The starting design is an 86-residue minibinder against a DUF3052 domain-containing protein from a Vulcanimicrobiota bacterium.

Target: MKRGFRVAVIGGPRDFRRVLGALPSSARLTSRLTTAMAMIIAFAPRASALERSFARWKRALAMNGSLWICWPKRTSANASDIDENAVRRCALAHGLVDVKVCAIDATWSGLKCVYRLADRT

Starting design: MKLKEELEELLFFSALGLEEISFEQPFDEEEEKKEFKKFKKILKKGGYKFVKKFKRPNNRPGYSVIKFKRVKPFNKKKIKEEIKKL

This is the structural model for those sequences.
């Protein structure tokens, strides 16, 4: 990760920042979207939240940045009508591609979305 | 694949548990295969086992999915050592 890059954390558990491991000294967390964000970690508790917000998240993302969409695992108490395939379909429909899927923690899964190489300016 | 960036991201999320990780990348390309071999060796030092390489329905041409599962406690120190070599 580059020195001084900003990471937006949008929504999600109040203690999420505390649960993240040691940040590189150059990374800074914010709860606000600006422009050309290097990383956005956005929580979608249900499909409607994802659909309403995706375009705004994409607009804030740098061409070489990463948008992580987090949704509740099926096994969590927060399970809802959103799953990996729904998140992937939404990303593809908005012109991004997924490159990584993780079990983020006991509650959340995450899908990493980026601009296609051909679309980067 | 930018190997250093992937390892730094792994460290960033490591406190969250990361029991399974799947990557979709153009791993069918020759240059990416070399980076993939390095990545597997490093992840093994971090406690991850390579599980499989496969294609999802509607996969992008030239892309494959690779899956890892953590089988030992995450070894943050070993991963930091590998990053220094890059």
């Amino acid at each position: 990760m580059k020195r001084g890059f900003r990471v937006a954390v949008i929504g999600g558990p109040r203690d999420f920042r505390r649960v993240l491991g040691a940040l590189p000294s150059s990374a800074r967390l914010t709860s606000r979207l600006t422009t050309a964000m290097a990383m956005i970690i956005a929580f979608a508790p249900r499909a409607s939240a994802l659909e309403r917000s995706f375009a705004r998240w994409k607009r804030a993302l740098a061409m070489n940045g990463s948008l992580w969409i987090c949704w509740p695992k099926r096994t969590s108490a927060n399970a809802s009508d959103i799953d990996e395939n729904a998140v992937r379909r939404c990303a593809l429909a908005h012109g991004l591609v997924d490159v990584k899927v993780c079990a983020i923690d006991a509650t959340w899964s995450g899908l990493k979305c980026v601009y296609r190489l051909a679309d980067r300016t | 694949m930018k190997l250093k960036e992937e390892l730094e991201e792994l460290l960033f999320f490591s406190a969250l548990g990361l029991e399974e990780i799947s990557f979709e990348q153009p791993f069918d390309e020759e240059e990416e295969k070399k980076e993939f071999k390095k990545f597997k060796k490093i992840l093994k030092k971090g406690g991850y086992k390579f599980v499989k390489k496969f294609k999802r329905p509607n996969n992008r041409p030239g892309y494959s999915v690779i899956k890892f599962k953590r089988v030992k406690p995450f070894n943050k120190k070993k991963i930091k050592e590998e990053i220094k070599k890059l």

The binder's first helix lays F12, F13 and L16 against a hydrophobic target surface that includes F16, L23, M39, I41 and W68. From the same helix, E9 forms salt bridges with target K100 and K112. A loop then leads into the binder's first strand, which pairs with the target's backbone: binder E20, S22 and E24 hydrogen-bond to target A103, V101 and V99, respectively.

All structures and outcomes here are computed predictions, not laboratory measurements. Each variant is made from, and compared with, the best design so far, called the baseline.

## Variant 1: E6D

The E6D variant is predicted to bind worse than the baseline. The shorter acid on the first helix keeps its salt bridge with target K100, but the binder shifts, and its loop loses contact with target C102 and a backbone hydrogen bond to A103. The starting design remains the baseline.

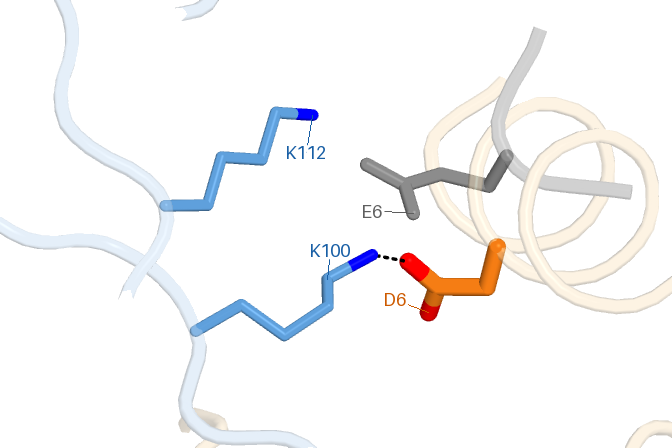
E6D near target K100 and K112, with the old side chain gray, the new one orange and target residues blue. The close-ups each come from a single predicted structure, whose polar contacts are dashed; the text goes by what most predictions agree on, which may be fewer bonds.

## Variant 2: P26I

With P26I in place, the binder is predicted to outperform the baseline. Proline makes no lasting target contact and has no backbone NH to donate. Isoleucine rests against target D98 and V99 and forms a backbone hydrogen bond with V99.

The strand pairing also slides by two residues, so binder S22 now meets target A103 and binder E24 meets target V101. This new register plausibly contributes to the gain. P26I is carried forward.

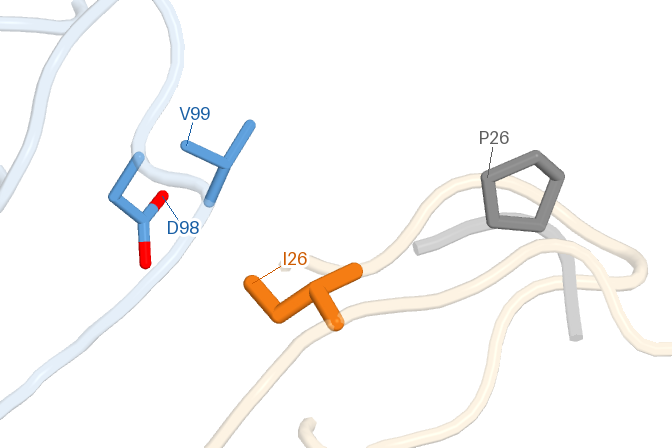
P26I beside target D98 and V99, with the old binder laid onto the new pose.

## Variant 3: E9Y

Should E9Y be made, recognition of the target is expected to deteriorate sharply. The glutamate lies against target M39, hydrogen-bonds to W68 and pairs with K100 and K112. A bulky, neutral tyrosine cannot supply those salt bridges, which may be why the variant cannot be placed reliably on the target.

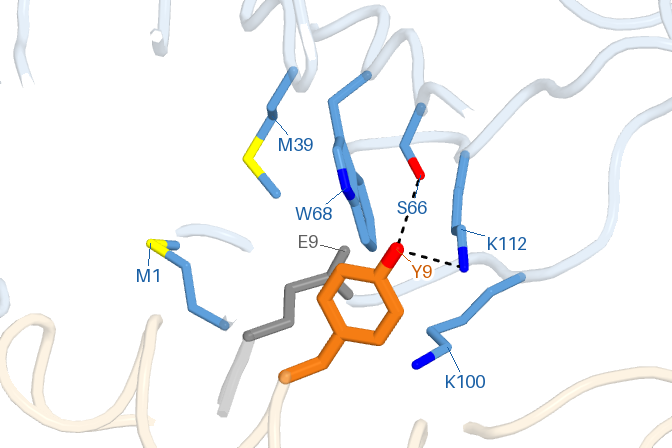
E9Y among target M39, W68, K100 and K112.

## Variant 4: E6D+F13V

Variant E6D+F13V shows a large loss in predicted affinity, and no dependable binding arrangement emerges. In the baseline, binder E6 pairs with target K112, while binder F13 nestles against target M39, I41 and W68. Valine probably leaves that hydrophobic space underfilled, though its effect cannot be separated from that of E6D.

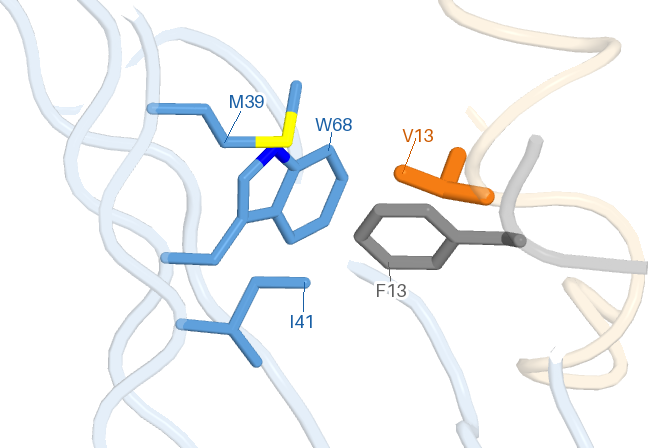
F13V beside target M39, I41 and W68.

## Variant 5: E6K+L16R

The modelled binding of E6K+L16R is far worse than the baseline's. Lysine at position 6 gives up the salt bridge to target K112. Arginine at position 16 trades hydrophobic contact with target F16 and L23 for a place near the similarly charged target R18. The binder shifts, and either substitution could be responsible.

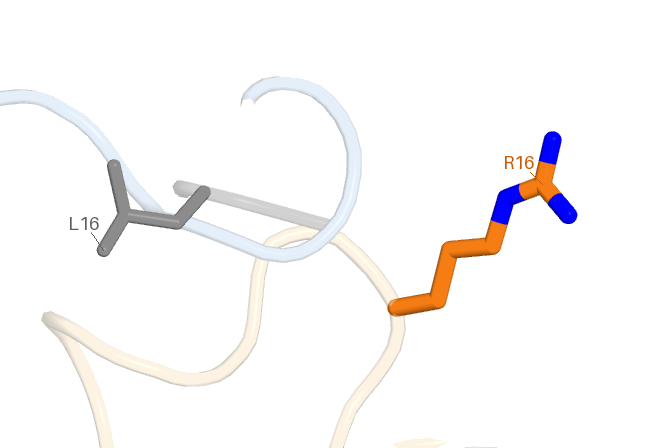
L16R, with the old binder laid onto the new pose and no target residue close enough to draw.

## Variant 6: E9D

With E9D in place, the binder is predicted to underperform the baseline by a wide margin. Aspartate still pairs with target K100 and K112, but loses the hydrogen bond to W68 and the contact with M39 as the binder moves. Charge alone appears insufficient here: glutamate's extra methylene may let it reach the lysines while the helix stays well seated.

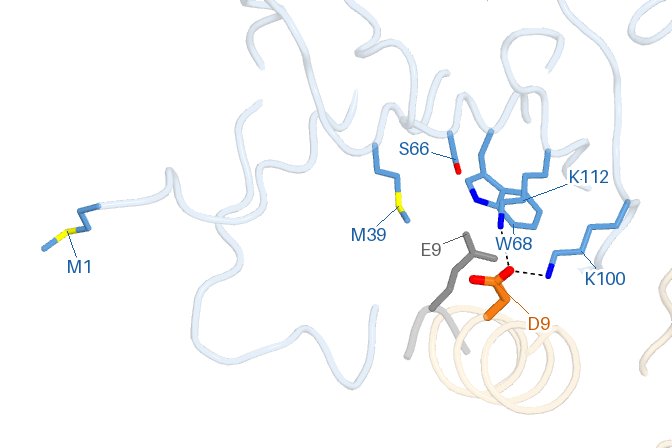
E9D among target M39, W68, K100 and K112.

## Variant 7: E20M+E24D+I26P+V65S

With E20M+E24D+I26P+V65S, recognition is expected to continue about unaltered. Restoring proline removes position 26's contacts, and the strand slips to its original register, with binder M20 bonded to target A103 and binder D24 to target V99. Position 20 also loses its salt bridge to target K100, while position 65 has no stable contact either way.

New contacts from binder L16 and L18 may compensate, but no substitution is isolated. The baseline stays.

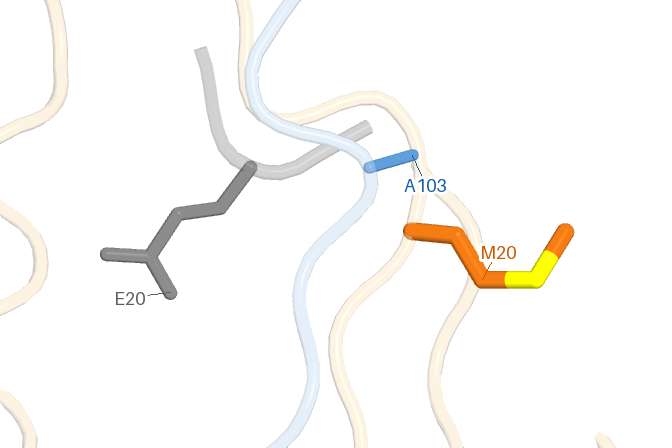
E20M near target A103, with the old binder laid onto the new pose.

## Variant 8: E19R

Variant E19R brings a loss in computed affinity. The loop glutamate's backbone hydrogen bond to target I104 disappears, and arginine finds no lasting partner. Binder I21 and S22 also lose their backbone bonds to target A103, suggesting that a side chain can influence the main-chain pairing around it.

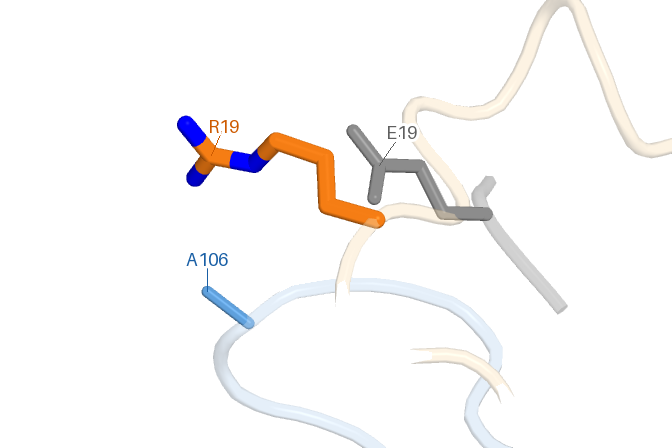
E19R near target A106, with the old binder laid onto the new pose.

## Variant 9: I26K

The I26K variant is predicted to bind worse than the baseline. Lysine keeps neither isoleucine's contacts with target D98 and V99 nor its backbone bond, and the binder shifts. No salt bridge to target D98 forms in exchange. A β-branched, strand-favoring residue seems more useful here than a complementary charge.

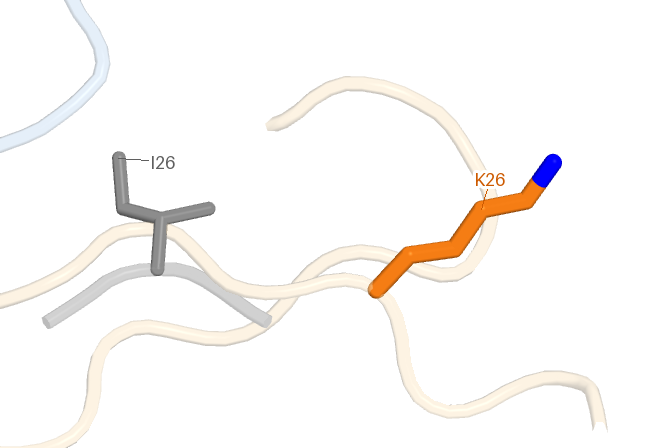
I26K, with the old binder laid onto the new pose and no target residue close enough to draw.

## Variant 10: E9R+A15M+S22D+F23L

Carrying E9R+A15M+S22D+F23L, the binder falls far below the baseline in predicted binding and has no reliable placement. Arginine puts a positive charge where glutamate paired with target K100 and K112, a likely cause. The other substitutions may contribute: in the baseline, binder A15 grazes target V19, A22 and L23, binder S22 pairs with target A103, and binder F23 covers target K100 and C102.

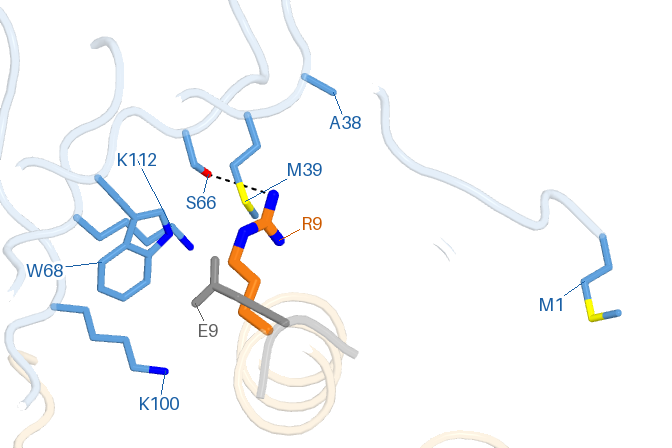
E9R among target M39, W68, K100 and K112.

## Variant 11: E24D

Should E24D be made, recognition is predicted to deteriorate. The backbone bond at position 24 moves from target V101 back to V99, and the side chain exchanges one acidic neighbor, target E84, for another, D98. Binder E9 and F13 also lose touch with target M39, so the strand's register and the helix's seating appear linked.

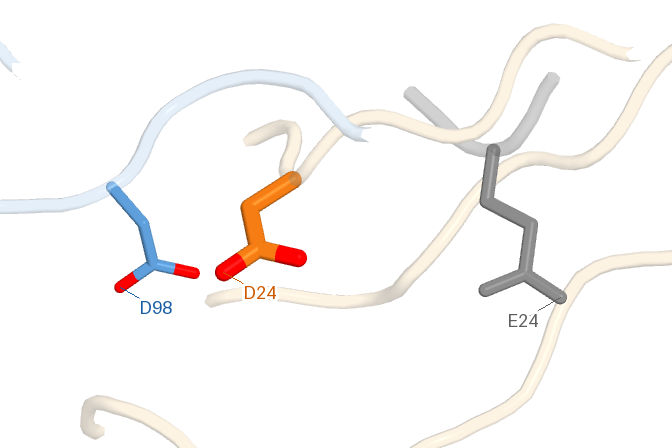
E24D near target D98, with the old binder laid onto the new pose.

## Variant 12: E9V+A15W+F23I+I26V

Variant E9V+A15W+F23I+I26V gives a large loss in predicted affinity, with no trustworthy structure of the complex. Valine cannot reproduce binder E9's salt bridges, and tryptophan may crowd the target surface that binder A15 only brushes. The smaller strand residues could also reduce contact along target D98 to C102. These possibilities cannot be told apart.

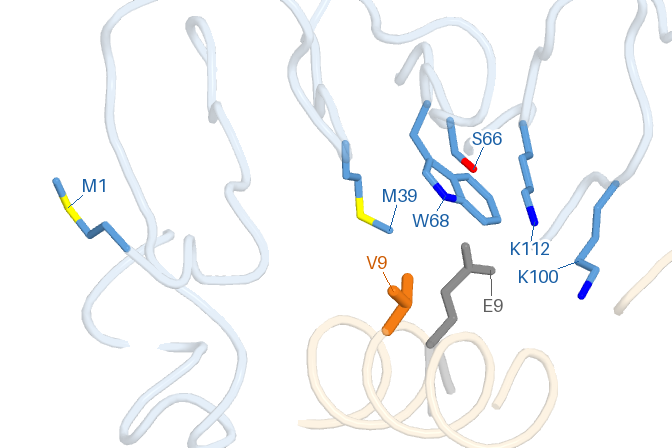
E9V among target M39, W68, K100 and K112.

## Variant 13: S22Y+E24D

The computed binding of S22Y+E24D is worse than the baseline's. Tyrosine leans on target V101, but the backbone partners of positions 22 and 24 revert from target A103 and V101 to V101 and V99. As with E24D alone, the aspartate sits near acidic target D98, and the added ring does not rescue the design.

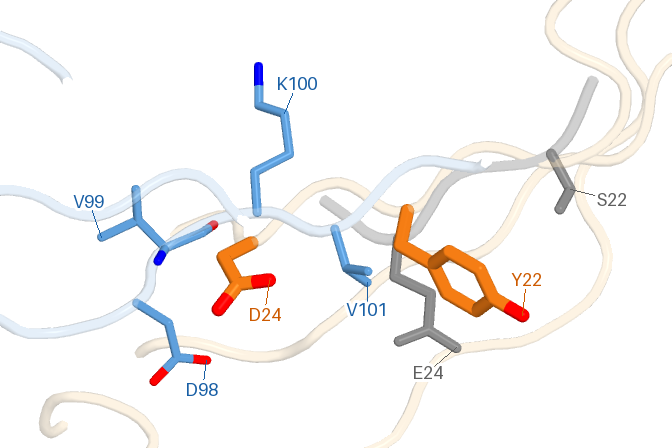
S22Y+E24D along target D98, V99, K100 and V101, with the old binder laid onto the new pose.

## Variant 14: E9L+S22F

With E9L+S22F in place, the binder is expected to underperform the baseline severely, and its position on the target becomes uncertain. Leucine might suit target M39 and W68, but offers no charge to the neighboring lysines. That fits the other losses at position 9, although S22F could also disturb the backbone pairing with target A103.

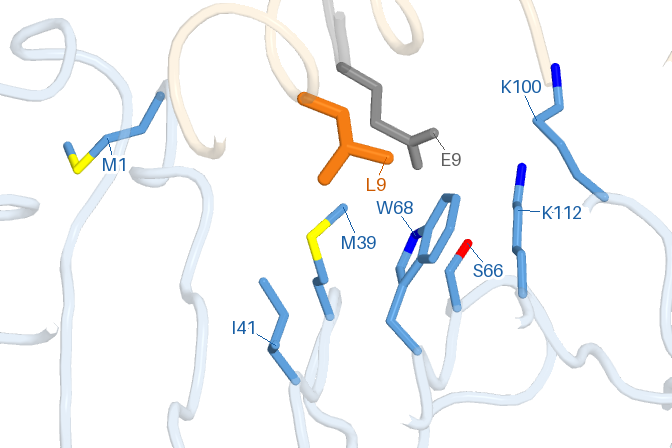
E9L among target M39, I41, W68, K100 and K112.

## Variant 15: E9R+R56I

Should E9R+R56I be made, predicted recognition deteriorates greatly, leaving no credible docked arrangement. Binder R56 lies against target R88, so isoleucine might relieve some repulsion. Any such benefit is probably overwhelmed by replacing binder E9's salt bridges with a positive charge beside target K100 and K112.

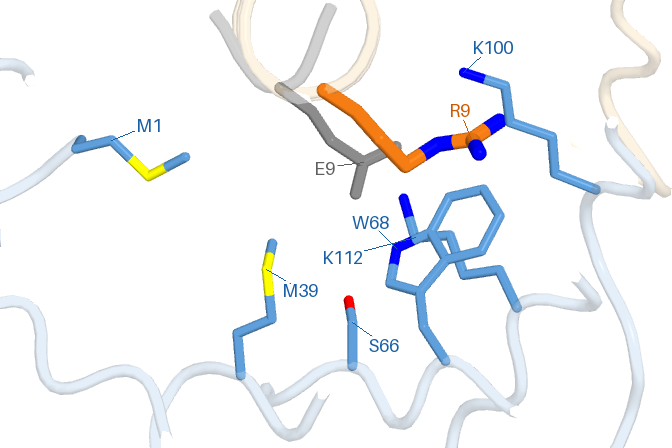
E9R near target W68, K100 and K112, with the variant laid onto the earlier design's pose.

## Variant 16: Q25F+K38L

Variant Q25F+K38L brings a gain in predicted affinity. Position 25 gives up a hydrogen bond to the backbone of target V99 but stays against K100, where an aromatic ring may better cover the lysine's hydrocarbon stem. Binder E19 also gains a backbone bond to target D105.

Position 38, in the binder's second helix, has no persistent target contact, although it could act through the fold. Both substitutions are carried forward.

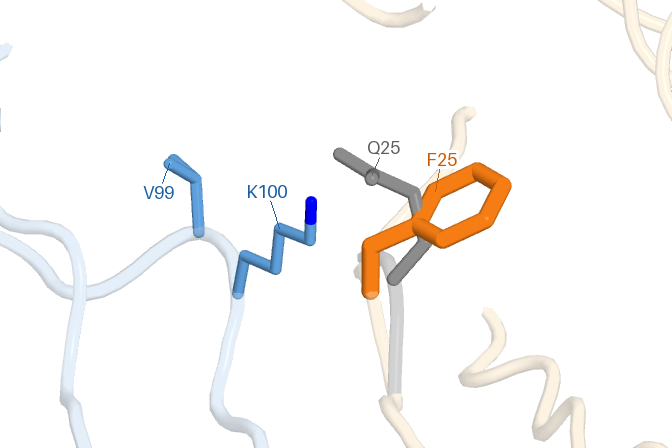
Q25F beside target V99 and K100.

## Variant 17: K41R+V65S

The K41R+V65S variant is predicted to bind far worse than the baseline. Neither position, in the binder's second helix and third strand, holds a target contact before or after, so direct interactions do not explain the result. Binder F12, L16 and L18 lose contact with target P24, L23 and F16, respectively, perhaps through a change in the binder's own packing.

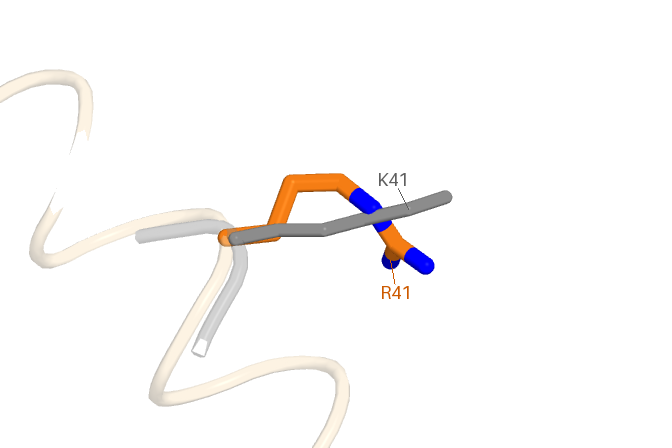
K41R, with no target residue close enough to draw.

## Variant 18: E6D+S14N+E20M+F39Y

With E6D+S14N+E20M+F39Y in place, the binder is predicted to outperform the baseline. Methionine at position 20 drops the salt bridge to target K100, keeps contact with C102, and adds both packing and a backbone bond with I104. Position 6 switches from target K112 to K100, possibly replacing the lost charge pair. Binder positions 14 and 39 remain without stable target contacts.

E6D was unfavorable alone in the starting design, so either its effect depends on context or the others outweigh it. All four substitutions are kept.

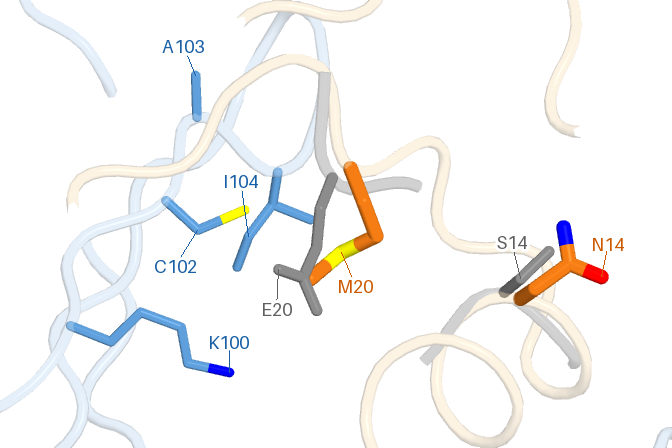
S14N+E20M, shown with target K100, C102, A103 and I104.

## What the predictions favor

The best design overall is variant 18, which carries E6D+S14N+E20M+Q25F+P26I+K38L+F39Y and is predicted to bind far better than the starting design.

Final design: MKLKEDLEELLFFNALGLEMISFEFIFDEEEEKKEFKLYKKILKKGGYKFVKKFKRPNNRPGYSVIKFKRVKPFNKKKIKEEIKKL

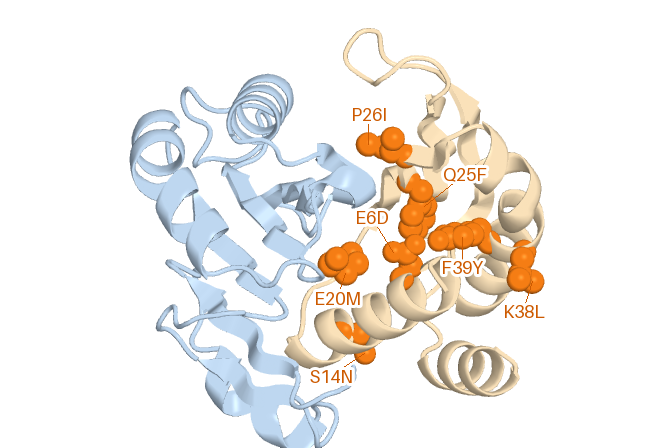
The final complex, with the target pale blue, the binder pale orange and side chains that differ from the start as orange spheres.

The predictions most clearly favor glutamate at binder position 9, with the charge to pair with target K100 and K112 and the reach to hydrogen-bond to W68. Around it, the best design keeps hydrophobic F12, F13, L16 and L18 against the target surface formed by F16, L23, M39, I41, W68 and I104. Support for these is less direct, since positions 13 and 16 change only in combinations, and 12 and 18 never change. An acid at binder position 6 provides a further partner for the target lysines.

Along target V99 to I104, the predictions favor extended backbone pairing, with glutamate at binder positions 19 and 24 and isoleucine at 26. Binder F23 and F25 lay aromatic rings against target K100, and binder M20 covers target C102 and I104, although neither Q25F nor E20M is tested alone.

The substitutions to avoid are those that shorten, neutralize or reverse the charge of binder E9, shorten E24, or put a positive residue at 19 or 26. Shrinking binder F13 and charging L16 are also suspect, and even positions away from the interface deserve care, since changing 41 and 65 together sharply weakens predicted binding.